The starting design is a 122-residue nanobody that sets all three CDR loops against a DNA-binding XRE family transcriptional regulator from Bradyrhizobium. The structures and binding effects described here may be plausible, but all are computed and none is measured.

Target sequence: MAEILTPTLIRAVRALLHMDQAGLAESSGISRKTISLIEANENPPEDPRRIKVLNDLQLHLEQEWGVEFTFGTKRVGEGVRLKRPYEPKQSKPKPES

Starting binder sequence: EVQLVESGGGLVQPGGSLRLSCAASGYTINGGYWSWVRQAPGKGLEWVADISGASGSTYYVDSVKGRFTISRDNAKKSLYLQMNSLRAEDTAVYYCARTTRDLTGGREIAHRGQGTLVTVSS

Predicted structure:
């Protein structure tokens, strides 16, 4: 079992960032359908494509949103925290095109 | 919403090089997934190269491997395609695009520019 995002960690980070699934999809570039699927699948990932998507999502959240993950072990529960106090980014109004 | 503006196209002789640039604008720009897609005269769209904004992982269609290099600069919100050893069959309108990624490896264009014409001819 690699250190990899779980459905619970994804839901937790969305709560910390005040994002629904559509917002996370827009921010990350991962389709909303895929966000829904990876949040629904509690089985450990074995498919390389799913693993790659989860890794890209983790890097995105760490780099763009300043998130820090703790992956669970036999002795430590998983968690997520903001490295700095939450500050809303510009809300999702469409910029003028 | 992202606006994408391509530049760098033009007329070049076979064997020559061009560097395409794509400036992204809008305050929602982040990692995401980015692509160069081309359309040759009378043909459909062909996915040429992809890059993940977060990881930097790339993909190339077989016909351009070793000749084209996709890159990006997240700080400058820019995407690039270095095209070397150009051939007549590379003649096309080239579009940069922000794309979405799904679990099947499928891609869908979320935003693209108006394109820049590359003509490879003697």

Numbering runs sequentially along each chain, not by an antibody scheme, and every edit is to the binder. In CDR1, Y33 rests on target G29, I30 and D56 and hydrogen-bonds to D56. In CDR2, A54 lies against target L59 and H60, while S55 also bonds to D56. In CDR3, R98 bonds to the backbone of target E26 and S27, and R101 pairs backbone to backbone with target G29 and S31. Binder L103 nestles among target T34, L37, I38, R50 and V53, and the backbones of L103 and T104 bond to target T34 and R49, respectively.

The first variant is G26F + Y33W. In CDR1, G26 has no lasting contact, while Y33 spans target G29, I30 and D56. The modelled interface deteriorates sharply, and the starting design remains the parent sequence. No reliable pose emerges. Tryptophan is bulkier than tyrosine and lacks its hydroxyl, which may spoil the fit at D56, though losing a flexible glycine could also matter.

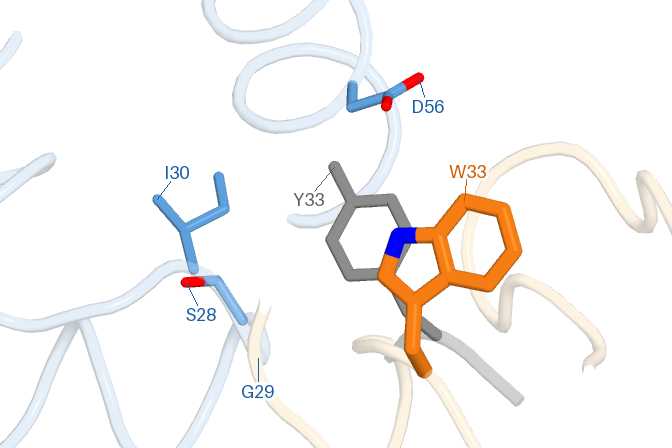
Y33W near target S28, G29, I30 and D56, with the old side chain gray, the new one orange and target residues blue. In every panel, a dashed line is a polar contact in that particular model; some don't hold up in repeat predictions, and the text doesn't count them.

Y27I + T104E changes a CDR1 tyrosine that grazes target P93 and the CDR3 threonine whose backbone bonds to target R49. Predicted affinity is about the same, so neither edit is kept. I27 makes no stable contact, E104 forms a salt bridge with R49, and binder L103 leaves target L37. The new charge pair may only offset what is lost.

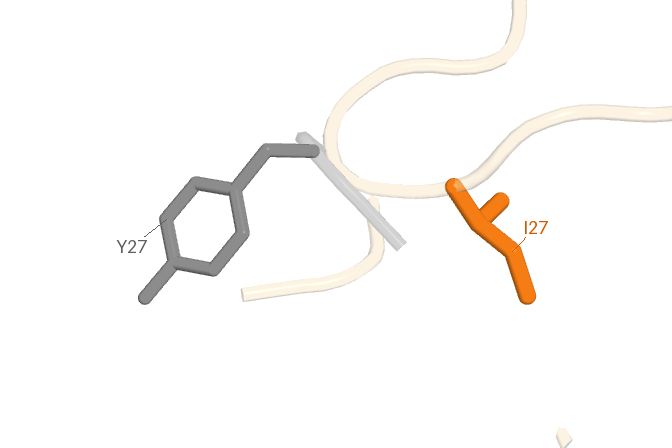
Y27I, with the old binder laid onto the new pose.

N30S + L103D replaces a CDR1 asparagine that brushes target H60 and E64, and the leucine lodged among target T34, L37, I38, R50 and V53. This variant is predicted to bind better and becomes the parent sequence. S30 only skims E64. D103 gives up the hydrophobic contacts, but keeps its backbone bond to T34, stays against T34 and R50, and forms a salt bridge with R50. An acid plausibly suits this arginine-bearing helix, although the edits are not tested separately.

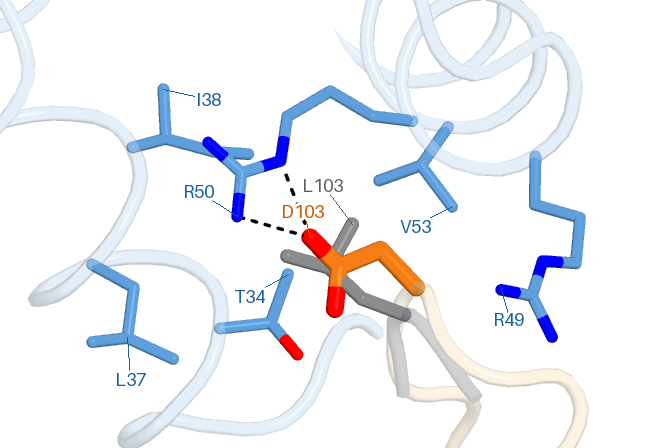
L103D among target T34, L37, I38, R49, R50 and V53.

In Y27F + T104N, the old tyrosine has no steady partner and the threonine holds target R49 through its backbone. The modelled interface is essentially unchanged, and the parent sequence stays. F27 also sits clear of the target, N104 retains the backbone bond, and binder T28 settles against target E64. Since that bond needs no particular side chain, tolerance here is understandable.

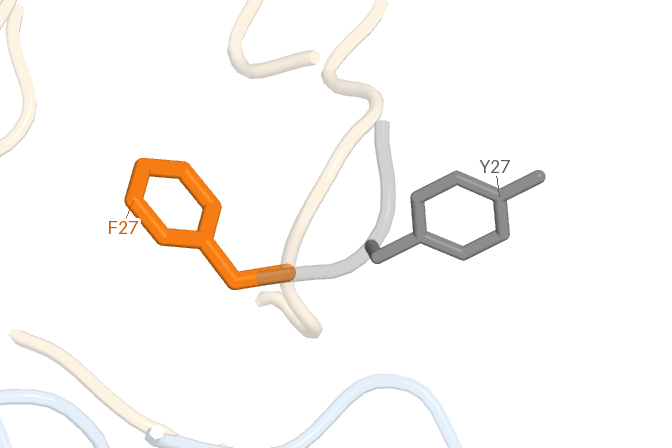
Y27F, with the old binder superimposed on the new pose.

Y27F + S52N pairs the same CDR1 edit with one in CDR2, where S52 hydrogen-bonds to target D56. Predicted affinity increases, and both edits are carried forward. F27 still has no lasting contact, N52 lies against D56 without the hydrogen bond, and binder D103 gains contact with target V53. The earlier neutral result with Y27F hints that S52N matters more, perhaps by adjusting how the binder sits, but the contacts give no clear explanation.

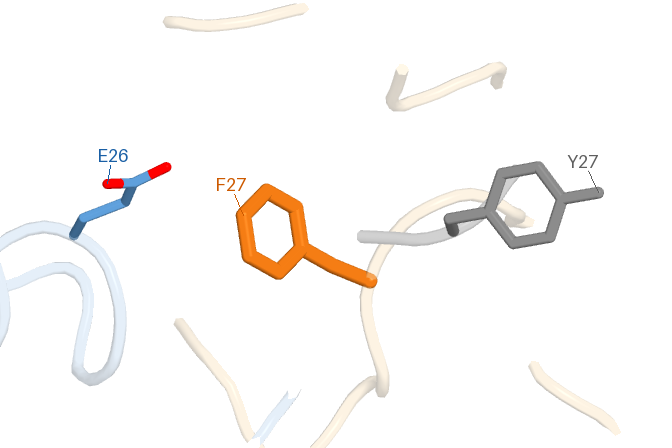
Y27F near target E26, with the old binder laid onto the new pose.

T28S + S55L alters a CDR1 threonine at the fringe of target E64 and the CDR2 serine that touches and hydrogen-bonds to target D56. By the model, the variant is far less likely to bind, and it is dropped. The binder cannot be placed with confidence. Leucine is larger and cannot supply the serine's hydroxyl bond, making it the likelier cause.

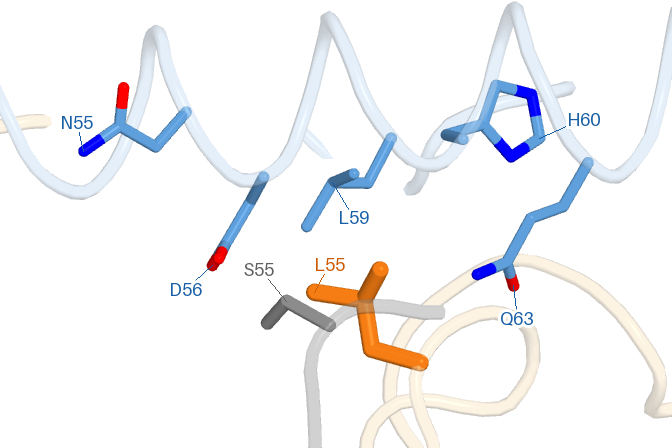
S55L beside target N55, D56, L59, H60 and Q63.

In T28S + T100D, the threonine grazing target E64 changes along with a CDR3 threonine that rests on target S31. The pair is expected to hurt badly and is not kept. Binder S28 has no stable contact, and D100 only brushes target G29. Binder S57 switches its bond from target K52 to D56, binder T58 and Y59 engage K52, and binder A54 leaves target L59. The added charge may be unwelcome, but this mix of gains and losses does not explain so large a drop.

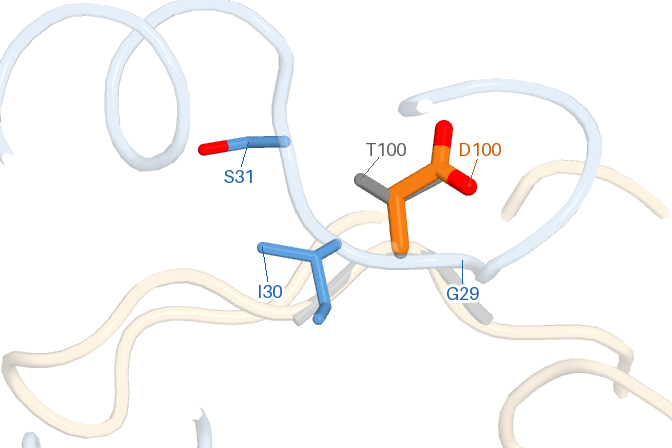
T100D beside target G29, I30 and S31.

G31Y + S57R enlarges a CDR1 glycine that skims target S27, S28 and H60, and a CDR2 serine that bonds to target K52. Predicted affinity decreases steeply, leaving the parent sequence in place. There is no dependable pose to inspect. Tyrosine may not fit where glycine sits, and arginine would bring a positive charge toward the target's lysine.

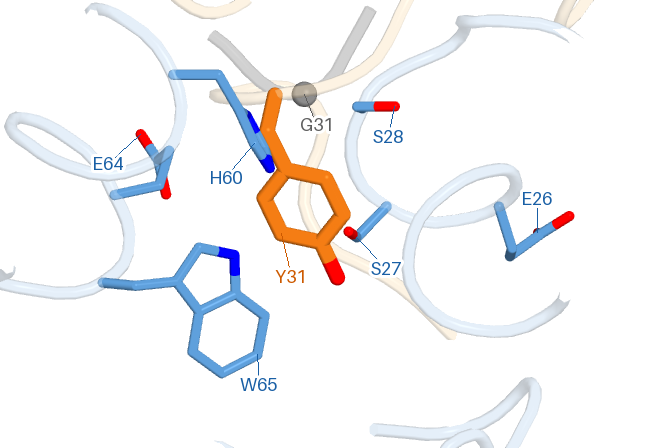
G31Y with target E26, S27, S28, H60, E64 and W65.

R98G + R101T removes two CDR3 arginines: R98 bonds to the backbone of target E26, and R101 pairs through its own backbone with target G29 and S31. The variant is predicted to bind far worse and is set aside. T101 preserves the pairing, whereas G98 loses touch with the target. That points to position 98, where glycine removes an anchor and may loosen the loop.

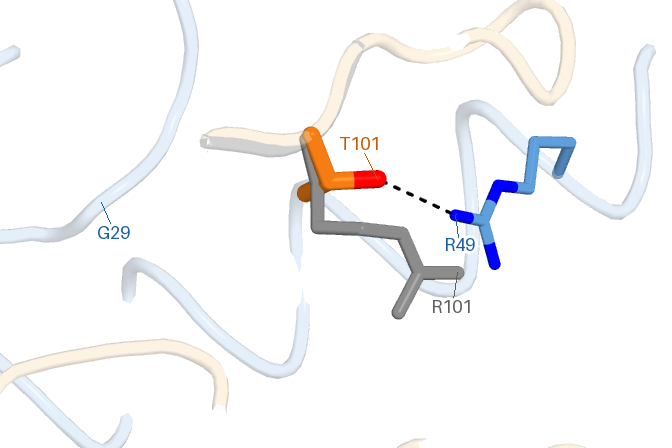
R101T near target G29 and R49.

A54P + S55G edits neighbours in CDR2. A54 lies on target L59 and H60 with a backbone bond to Q63, and S55 bonds to target D56. The modelled interface deteriorates, so the parent sequence stands. P54 contacts D56, L59 and H60 but lacks the Q63 bond, and G55 merely grazes L59. Binder N52 also loses target D56, and binder S57 loses target K52. The proline's packing apparently cannot repay the lost polar contacts.

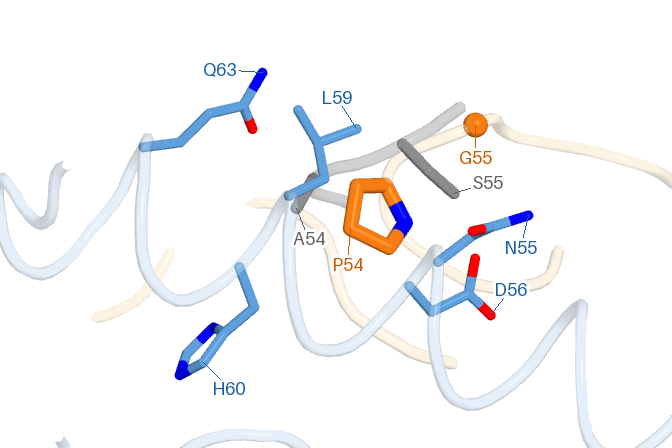
A54P + S55G against target N55, D56, L59, H60 and Q63.

S30K + N52E puts charges where binder S30 now hydrogen-bonds to target H60 and E64 and binder N52 leans on target D56. The model makes this variant much less likely to bind, and it is discarded. K30 has only glancing contacts, and binder A54 loses target H60 and Q63. E52 forms a salt bridge with target K52 but also sits close to D56. Repulsion between those acids, together with the lost bonds, probably outweighs the bridge.

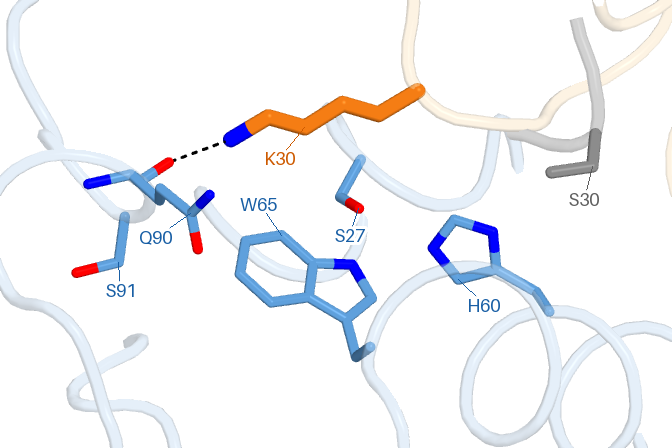
S30K with target S27, H60, W65, Q90 and S91, the old binder overlaid on the new pose.

Y33H + T58W changes the tyrosine on target G29, I30 and D56, and a CDR2 threonine that just reaches target K52. Predicted affinity decreases greatly, and neither edit is retained. No trustworthy pose results. Histidine may be too short to reproduce the tyrosine's bond to D56, though the bulky tryptophan could be disruptive too.

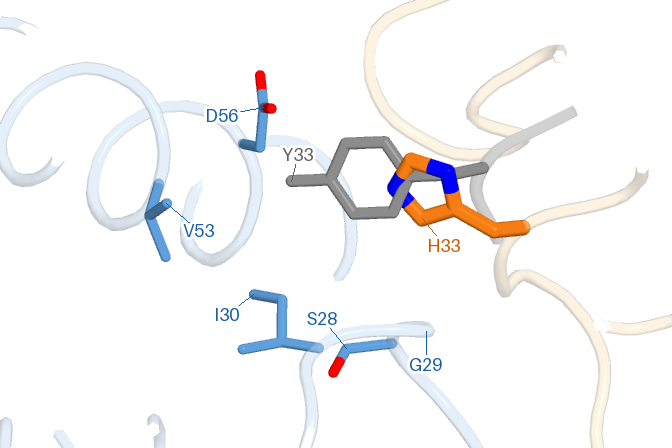
Y33H near target S28, G29, I30, V53 and D56.

S55G + T58I takes the hydroxyls from the serine bonded to target D56 and the threonine grazing target K52. The modelled interface deteriorates severely, and the parent sequence is unchanged. G55 only brushes target Q63, and I58 has no steady partner. Binder N52 gains a bond to D56, but binder Y33 slips off target I30 and binder D103 off target V53. Every variant that replaces S55 has now fared worse, suggesting that its bond helps seat the binder.

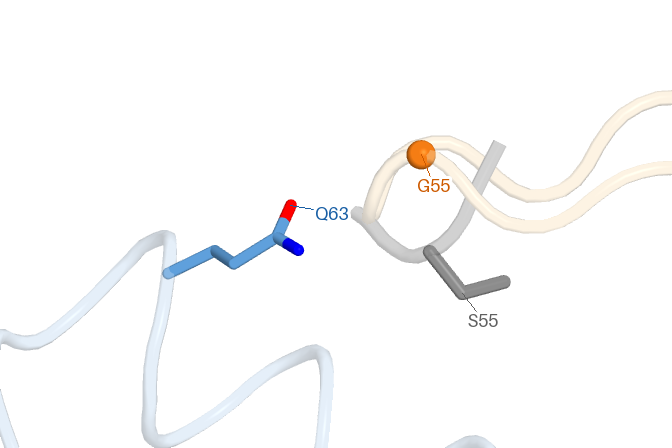
S55G near target Q63, with the old binder laid onto the new pose.

T99I + T100N replaces adjacent CDR3 threonines, the first skimming target G29 and the second resting on target S31. Predicted affinity holds roughly level, and the edits are not adopted. I99 still skims G29, while N100 lightly touches target A25 and G29. Binder S57 trades target K52 for D56, binder Y59 engages both, and binder T104 loses its bond to target R49. These shifts may cancel out, and packing against S31 appears dispensable.

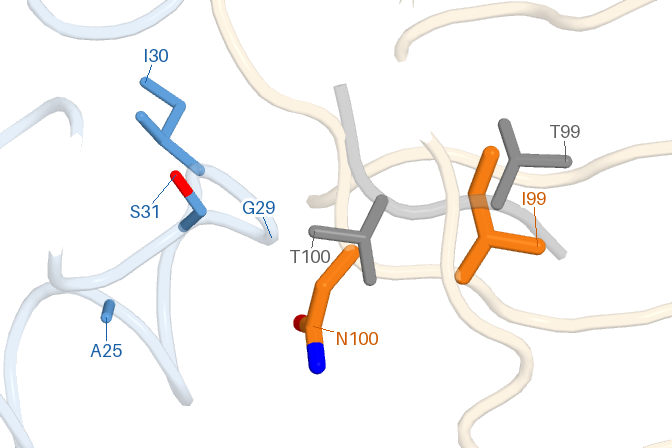
T99I + T100N beside target A25, G29, I30 and S31.

Y33R + T100N again changes the threonine on target S31, this time with the tyrosine covering target G29, I30 and D56. The combination is predicted to bind much worse and is dropped. The model finds no convincing placement. Because T100N is tolerated alongside T99I, suspicion falls on Y33R. Arginine could in principle pair with D56, but its flexible chain seems a poor substitute for a flat ring.

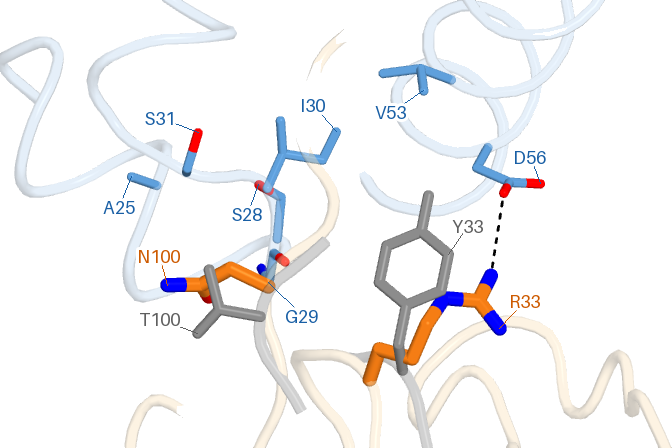
Y33R + T100N with target A25, S28, G29, I30, S31, V53 and D56.

N52G + T58P alters the CDR2 asparagine lying against target D56 and the threonine at the edge of target K52. These edits are expected to hurt greatly, so the parent sequence stays. Neither new residue holds a contact. Binder A54 loses target H60 and Q63, and binder S55 loses its bond to D56. Glycine frees the backbone and proline constrains it, so the pair probably reshapes the loop between them.

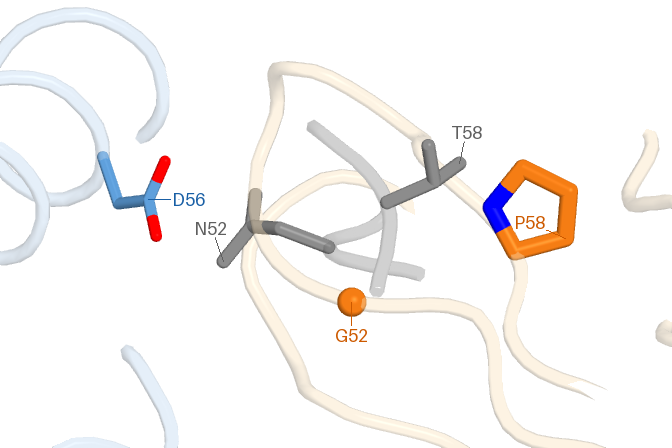
N52G + T58P with target D56.

F27H + N52Y changes a CDR1 phenylalanine with no stable contact and the same asparagine beside target D56. The modelled interface deteriorates markedly, and the variant is not kept. H27 grazes target E26, while Y52 lies on D56 and bonds to its backbone. However, binder Y33 no longer packs against D56, binder S55 loses its bond there, and binder S57 releases target K52. The large ring seems to make its own contacts at its neighbours' expense.

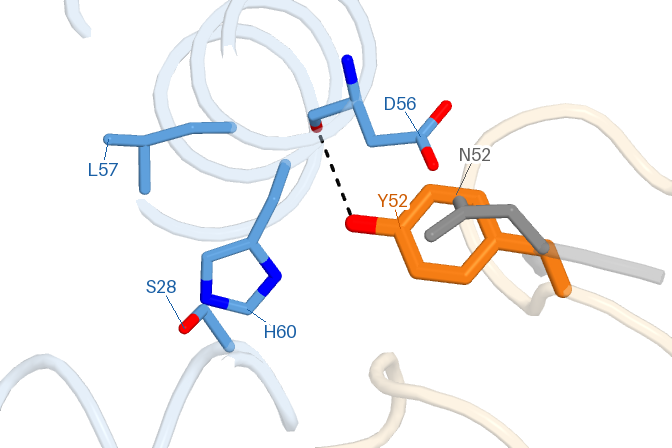
N52Y among target S28, D56, L57 and H60.

R101V + T104Q edits two CDR3 residues that engage through their backbones, R101 with target G29 and S31 and T104 with target R49. Predicted affinity increases greatly, and this variant becomes the parent sequence. The backbone bonds survive and both side chains now contribute: V101 sits against target I30, and Q104 adds a hydrogen bond to R49. Binder A54 loses target L59. Valine plausibly offers the isoleucine a compact hydrophobic partner, while glutamine may reach where threonine and asparagine do not. Their individual shares of the gain are unknown.

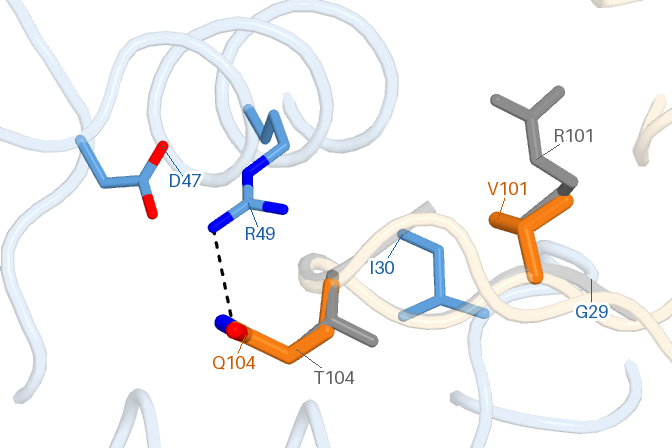
R101V + T104Q with target G29, I30, D47 and R49.

The best design overall carries Y27F + N30S + S52N + R101V + L103D + T104Q. It is predicted to bind far better than the start, and its interface is modelled with confidence.

Final binder sequence: EVQLVESGGGLVQPGGSLRLSCAASGFTISGGYWSWVRQAPGKGLEWVADINGASGSTYYVDSVKGRFTISRDNAKKSLYLQMNSLRAEDTAVYYCARTTVDDQGGREIAHRGQGTLVTVSS

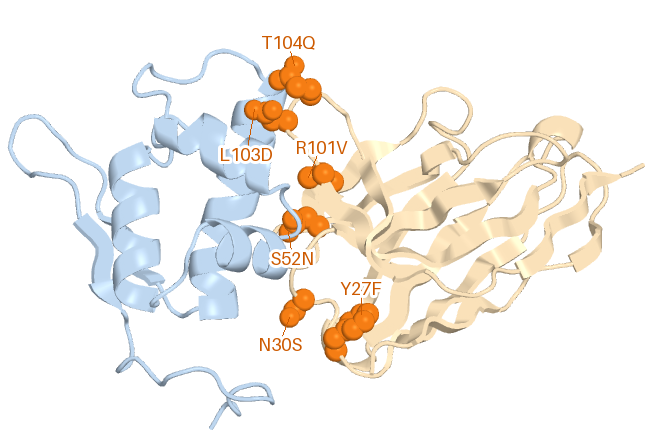
The whole final complex, with the target pale blue, the binder pale orange and side chains that differ from the start as orange spheres.

The predictions favor a binder that surrounds target D56 with neutral, closely fitting side chains: tyrosine at 33, asparagine at 52 and serine at 55. Variants with tryptophan, histidine or arginine at 33, glutamate, glycine or tyrosine at 52, or leucine or glycine at 55 are all predicted to bind worse, though each carries a second edit. Small binder residues complete this side of the interface, with S30 bonding to target E64, A54 meeting target H60 and Q63, and S57 bonding to target K52.

In CDR3, the predictions favor keeping arginine at 98, which in the final model bonds to the backbone of target E26 and S27 and forms a salt bridge with E26. They also favor preserving the loop's backbone bonds to target G29, S31, T34 and R49 while matching side chains to their neighbours: a compact hydrophobic residue at 101 for target I30, an acid at 103 for target R50, and a long neutral amide at 104 for target R49. Binder positions 27 and 99 appear to contribute little directly. The changes to avoid, on this evidence, are added bulk around target D56, acids at binder positions 52 and 100, and glycine or proline substitutions in the contacting loops. A new salt bridge alone does not ensure a predicted gain, so each edit should also be judged by the contacts it displaces.